The target is the bacterial S23 ribosomal protein.

Target sequence: MSQSSYKDLIAWQKGMGLVAAIYDATEGFPPHEQFGLVSQMRRAAVSVPSNIAEGKAHYSNRDFVRFLRHARGSLAEIETQVLIAQQRQYLPATTTTKLTQQLDELGRILSGLINSLKERERAQDPELGTQD

Starting minibinder, the first baseline: QSLKDRKFEALNEIYNELWDEYISLDDELDALEADEDASEEDIRATEAKIDEVQEKMSEVNDARQAVLAQ

The two are predicted to dock like this:
Amino acid sequence: MSQSSYKDLIAWQKGMGLVAAIYDATEGFPPHEQFGLVSQMRRAAVSVPSNIAEGKAHYSNRDFVRFLRHARGSLAEIETQVLIAQQRQYLPATTTTKLTQQLDELGRILSGLINSLKERERAQDPELGTQD
Amino acid sequence: QSLKDRKFEALNEIYNELWDEYISLDDELDALEADEDASEEDIRATEAKIDEVQEKMSEVNDARQAVLAQ
């Protein structure tokens, strides 16, 4: 029941795809990056669907938004790491373009979901909805 | 080539400052949410600042991507 609810979210499904893409992309990184950039990128990637799933399990929209903001922060972190990896020539430009397109798409989905949840929260409690 | 690297590194410094600001705001929000006496207005103000900083971080990432595409 609750398991199926977060698995139906497009954001979660694309987060899982991002994890697979980051693991694949980091396979060829130099061995000296194994506990550096590889580890950091994979941790940040996994946190995206993990935060979406955990946020969906909470009862309040405020809590869900909190976790979605954490996921969005992790997307920015991953994008930074991808661009650094391209500058270091660990990733070809074609792979970087594909990854940044995935990150941008998921970022737009998260922001849309956050905004939708904030609008619902404002409507349910007008005295507390003082921000636009 | 060297100018391109300097631009990328300058953007890295801007991003690092934004990241530190984001982490500080996230810690502040945690403290406010744990405080039963914290006002909803203070919580929402901190949330809005987080949204603004994350937008700026996205803009810097776009700028870094543009530098690497040159």

Nothing here is measured in a lab: the structures are computed, and so is the outcome of every edit.

Candidate 1. What does Y22E, in the binder's first helix, do to the design?

Result: It comes out far behind the baseline in the prediction. The ring of Y22 lies against the target's G73, where the lack of a side chain leaves room for a flat group to approach the helix. With glutamate, the binder cannot be placed reliably. A charged side chain is probably a poor substitute for an aromatic cover over this patch.

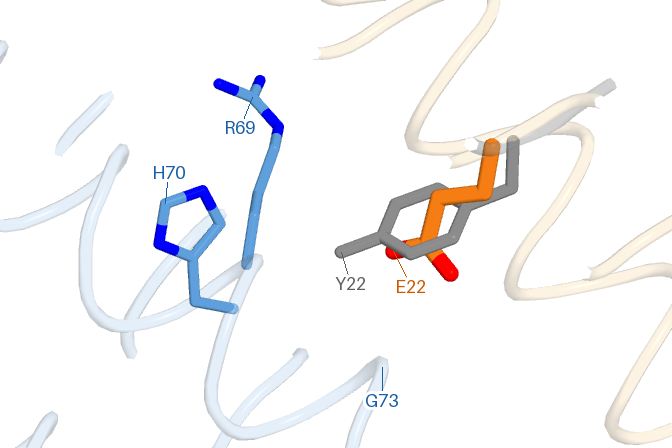
Y22E beside target R69, H70 and G73, with the old side chain in gray, the new one in orange and target residues in blue. These views use one predicted model apiece and draw its polar contacts as dashes; the description keeps to bonds found in a majority of the models.

Candidate 2. How does Q65M, in the second helix, fare?

Result: The prediction puts it behind. Q65 rests against the target's L83 and T100 and forms a hydrogen bond to T100. Methionine has a similar reach but no amide, and the modelled complex becomes uncertain. A long nonpolar side chain may be ill suited to this partly polar spot.

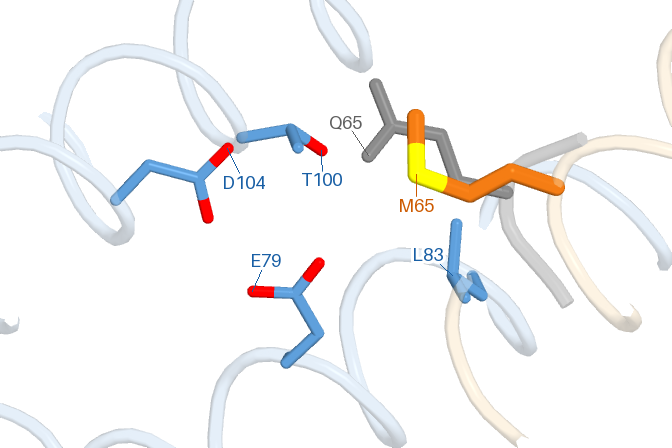
Q65M with target E79, L83, T100 and D104.

Candidate 3. What about Q65A at the same position?

Result: It comes out about level, and the baseline stays. Alanine only grazes target L83 and gives up the contacts with T100, while elsewhere the binder's R44 loses touch with target L128. The glutamine's hydrogen bond therefore looks dispensable, which suggests that methionine's problem lies in what it adds.

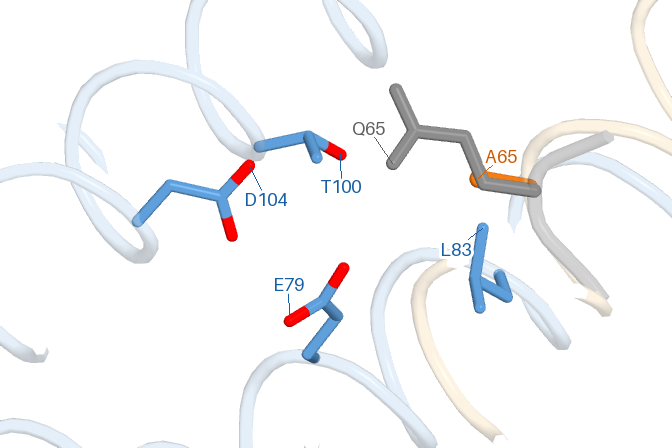
Q65A with target E79, L83, T100 and D104.

Candidate 4. How does W19Y/N61R, with an edit in each helix, compare?

Result: This candidate falls far behind in the prediction. In the baseline, W19 leans on target E77, while N61 sits against target E79 and hydrogen bonds to T80 and the backbone of A76. The variant has no dependable modelled placement. Tyrosine offers less surface than tryptophan, and arginine may be too long for the asparagine's niche, but the two effects cannot be separated here.

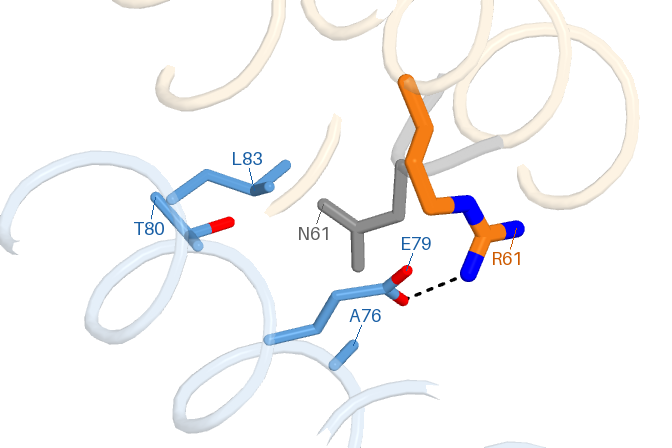
N61R with target A76, E79, T80 and L83.

Candidate 5. What follows from E47W in the second helix?

Result: It comes out behind the baseline. E47 forms salt bridges with the target's R62 and R69 and lies along the R69 side chain. Tryptophan can stack on arginine, but no clear binding arrangement emerges with it. Removing a negative charge from between these arginines, and adding bulk, is the likely cost.

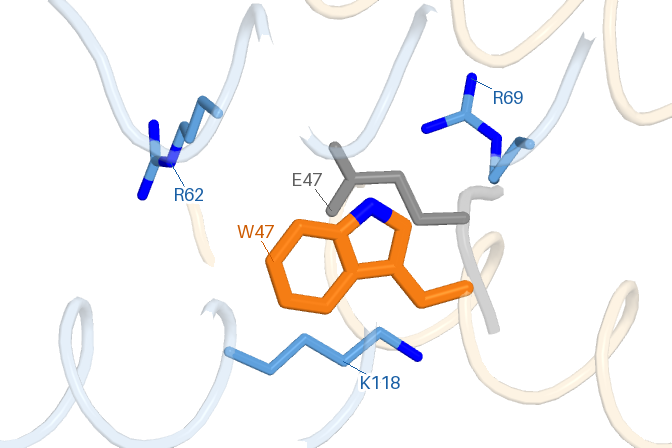
E47W with target R62, R69 and K118.

Candidate 6. Where does D51N/Q65Y, both in the second helix, land?

Result: It lands behind in the prediction. D51 pairs with the target's R69, R72 and K118, whereas the neutral N51 holds no lasting contact. Y65 still meets target L83 and T100, and hydrogen bonds to E79.

The binder also shifts. Its W19 gains contact with target G73 and A76, and its D26 with target R69, but Y15 loses its hydrogen bonds to target A76 and T80, and the backbone hydrogen bond between D26 and target R66 disappears. The missing charge at 51 is a plausible cause, though tyrosine may contribute.

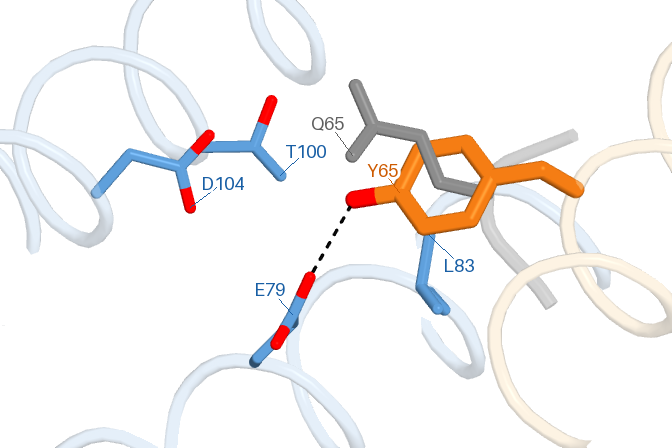
Q65Y with target E79, L83, T100 and D104.

Candidate 7. What is the effect of R44Y/D51E, also in the second helix?

Result: The pair comes out behind. R44 touches target L128 but sits near the like charge of target R62. Tyrosine removes that repulsion and glutamate preserves the charge at 51, yet the predicted docking is unreliable. The longer acid may fit target R69, R72 and K118 less well, or the ring at 44 may be awkward.

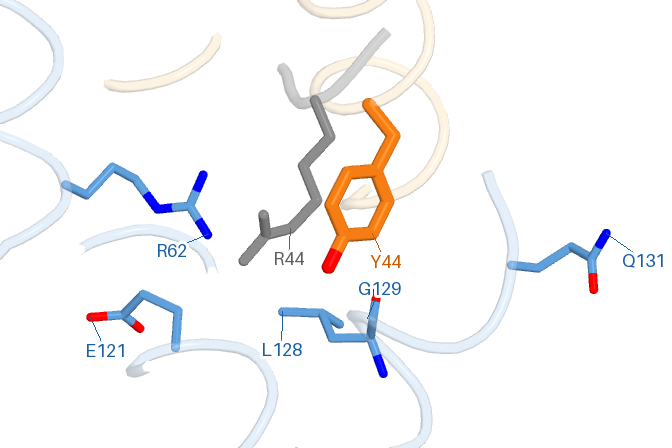
R44Y with target R62, E121, L128, G129 and Q131.

Candidate 8. How does the design respond to F8N/Q65H, one edit per helix?

Result: It slips behind the baseline in the prediction. F8 lies against the target's L83 and Q87, and Q65 also meets L83. The variant's position is too uncertain to read new contacts. A small polar asparagine would probably cover the leucine less well than phenylalanine, although histidine's share of the loss is unknown.

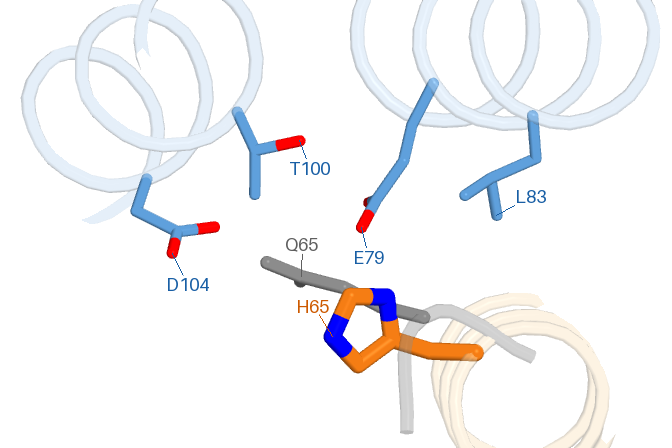
Q65H with target E79, L83, T100 and D104.

Candidate 9. What happens with N61R/R64L, about a turn apart in the second helix?

Result: The prediction places it far behind. Both N61 and R64 hydrogen bond to target T80, and the edited binder finds no convincing placement. Leucine's side chain cannot form such a bond, and arginine at 61 carries its polar end much farther out. Candidate 4 shares N61R, which casts suspicion on that edit without isolating it.

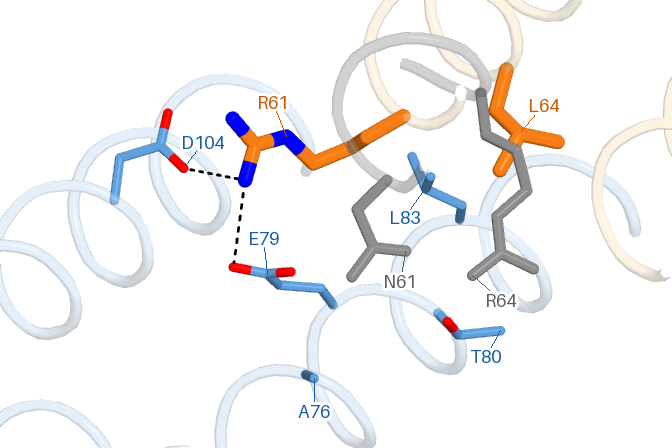
N61R/R64L with target A76, E79, T80, L83 and D104.

Candidate 10. How does D5T/N61G, in the first and second helices, turn out?

Result: It comes out far behind. D5 only brushes target Q87, while N61 bonds to target A76 and T80, and the variant yields no trustworthy complex. Glycine removes the amide and tends to destabilize helices, so it is the likelier cause, though D5T is not tested alone.

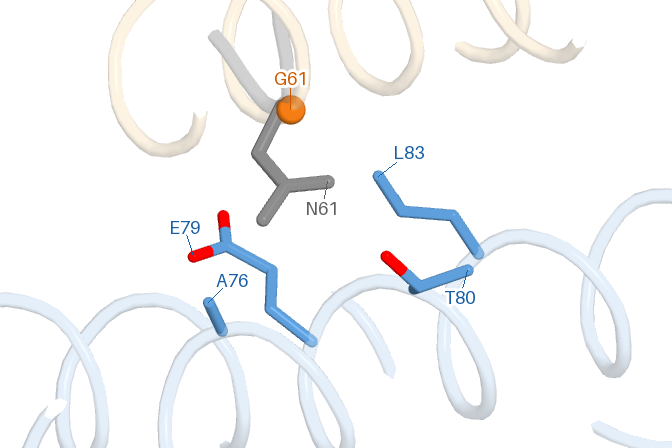
N61G laid onto the baseline's pose, with target A76, E79, T80 and L83.

Candidate 11. What does E40D, near the start of the second helix, do?

Result: It ends up behind in the prediction. E40 forms a salt bridge with target R62 and touches target L128. Aspartate has the same charge but is one carbon shorter, and with it the binding arrangement is left unresolved. Reach seems to matter here, so even a conservative swap can be costly.

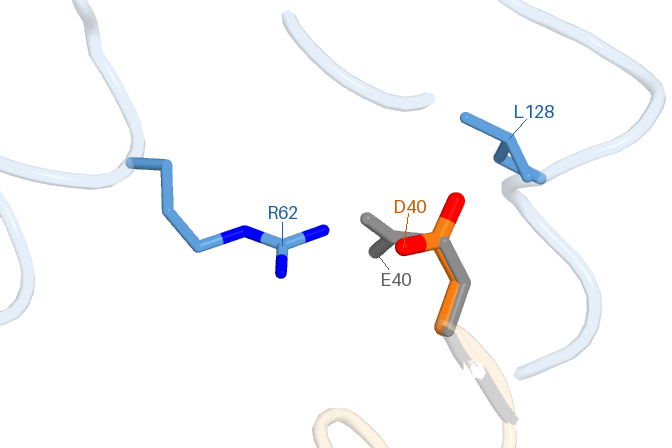
E40D laid onto the baseline's pose, with target R62 and L128.

Candidate 12. How does N12Q/A45Q, with an edit in each helix, fare?

Result: It comes out ahead in the prediction, and both edits enter the baseline. Neither original residue holds a consistent contact. Q12 just reaches target I84, while Q45 still has no regular partner. Elsewhere, the binder's F8 gains contact with target I84, Y15 a hydrogen bond to the backbone of target E77, and N61 contact with target L83. The binder may be seating more snugly, but neither edit can be credited alone.

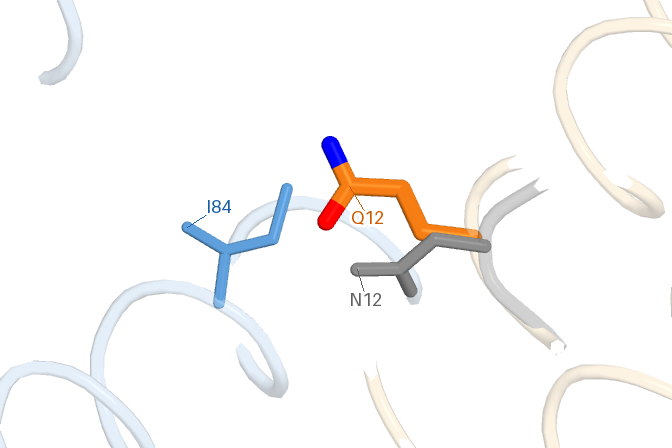
N12Q with target I84.

Candidate 13. Where does D26I/L29F, both in the first helix, stand against this baseline?

Result: It falls far behind in the prediction. D26 engages target R66 through a salt bridge and a backbone hydrogen bond, and also bonds to target H70. L29 lies against the same arginine. No reliable complex is modelled after the edits. Isoleucine cannot reproduce the acid's polar side-chain contacts, and phenylalanine may crowd R66, so either or both could be responsible.

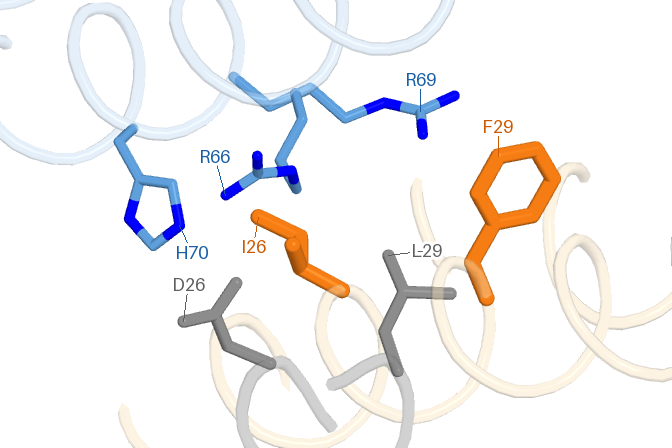
D26I/L29F with target R66, R69 and H70.

Candidate 14. What comes of D62K/R64A, late in the second helix?

Result: The prediction puts it ahead, and it becomes the baseline. D62 sits near target E79, acid beside acid, whereas K62 forms salt bridges with target E79 and D104. R64 by now only skims target T80, L83 and I84, and alanine keeps a light touch on L83. Turning repulsion into attraction probably explains the gain, although the edits are only tested together.

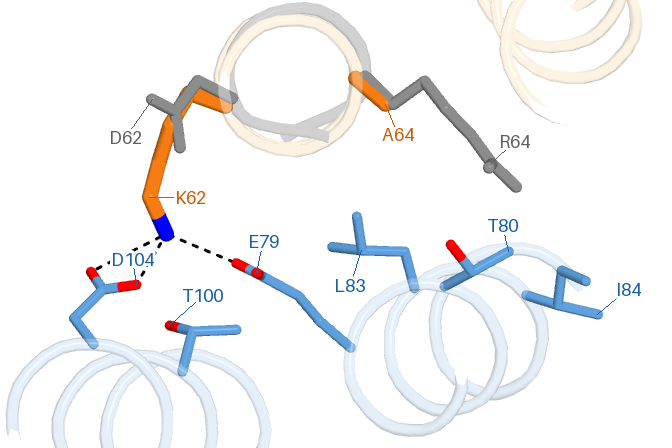
D62K/R64A with target E79, T80, L83, I84, T100 and D104.

Candidate 15. How does R44E, early in the second helix, compare?

Result: It comes out ahead and is carried forward. In this baseline R44 has no persistent target contact, and E44 makes only glancing contact with target R62 and L128. No salt bridge appears, so the contacts explain little. A negative charge may simply suit the surroundings of R62 better than a positive one.

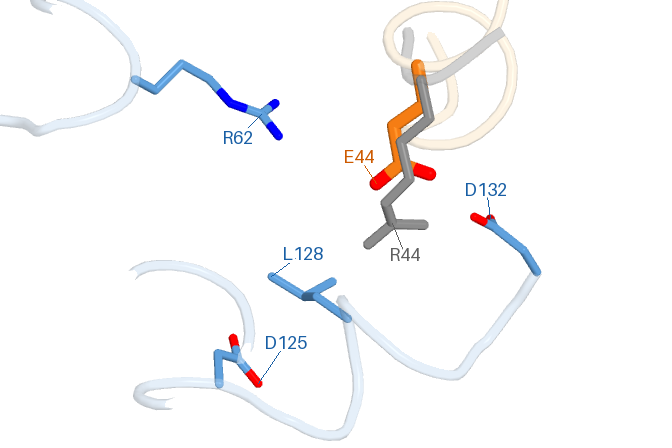
R44E with target R62, D125, L128 and D132.

Candidate 16. What does N61R do as a single edit in the second helix?

Result: It drops far behind the baseline in the prediction. N61 nestles against target E79 and L83 while hydrogen bonding to T80 and the backbone of A76. With arginine, the binder has no settled placement, despite the nearby acid E79. This edit is thus enough to cause a large loss. Together with the glycine candidate, it suggests a niche that needs a compact side chain able to hydrogen bond.

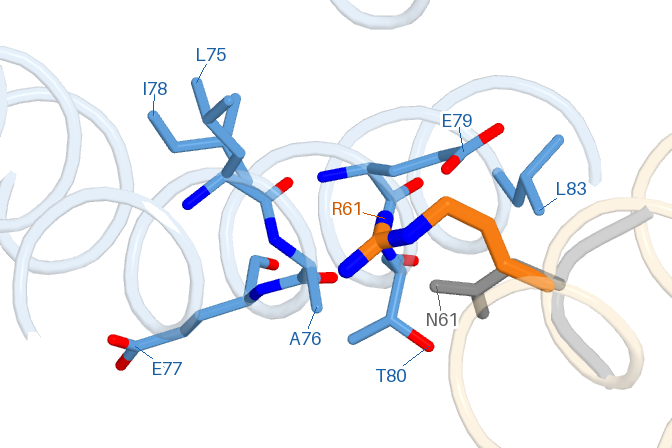
N61R laid onto the baseline's pose, with target residues including A76, E79, T80 and L83.

The best design of the series carries N12Q/R44E/A45Q/D62K/R64A. It comes out far ahead of the start in the prediction, and its interface is modelled with confidence.

Its sequence: QSLKDRKFEALQEIYNELWDEYISLDDELDALEADEDASEEDIEQTEAKIDEVQEKMSEVNKAAQAVLAQ

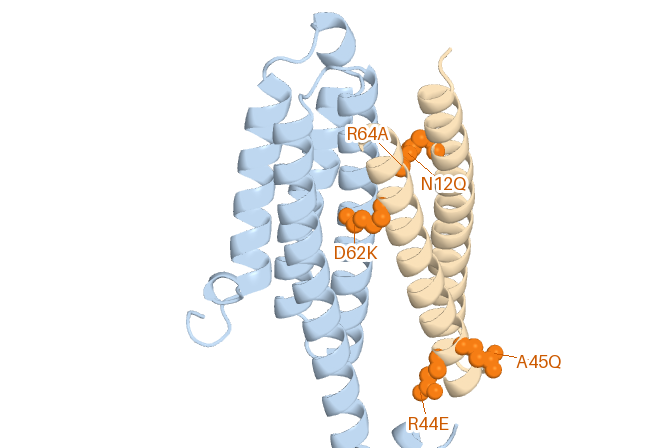
The whole final complex, with the target in pale blue, the binder in pale orange and side chains that differ from the start as orange spheres.

Against this target, the predictions favor a binder whose charges complement each part of the surface. Acids face the basic region: binder D26, D30 and E33 pair with target R66, E40 with target R62, E47 with target R69, and D51 with target R69, R72 and K118. Glutamate is also preferred to arginine at binder position 44. Opposite the target's acidic E79 and D104, the favored design carries lysine at 62.

Between these regions, the predictions favor the binder's small amide N61 and aromatic Y15 against target A76 and T80, with W19 on target E77 and Q54 bonding to target R69 and R72. Binder F8 and L68 supply nonpolar cover for target L83. Position 65 accepts glutamine or alanine, but does less well with methionine.

The single edits to avoid are arginine at binder position 61, tryptophan at 47, a shorter acid at 40 and glutamate at 22, even though Y22 is not among the final design's main contacts. Paired edits also argue, less directly, against glycine at 61, a small polar residue at 8 and removing the charge at 26 or 51.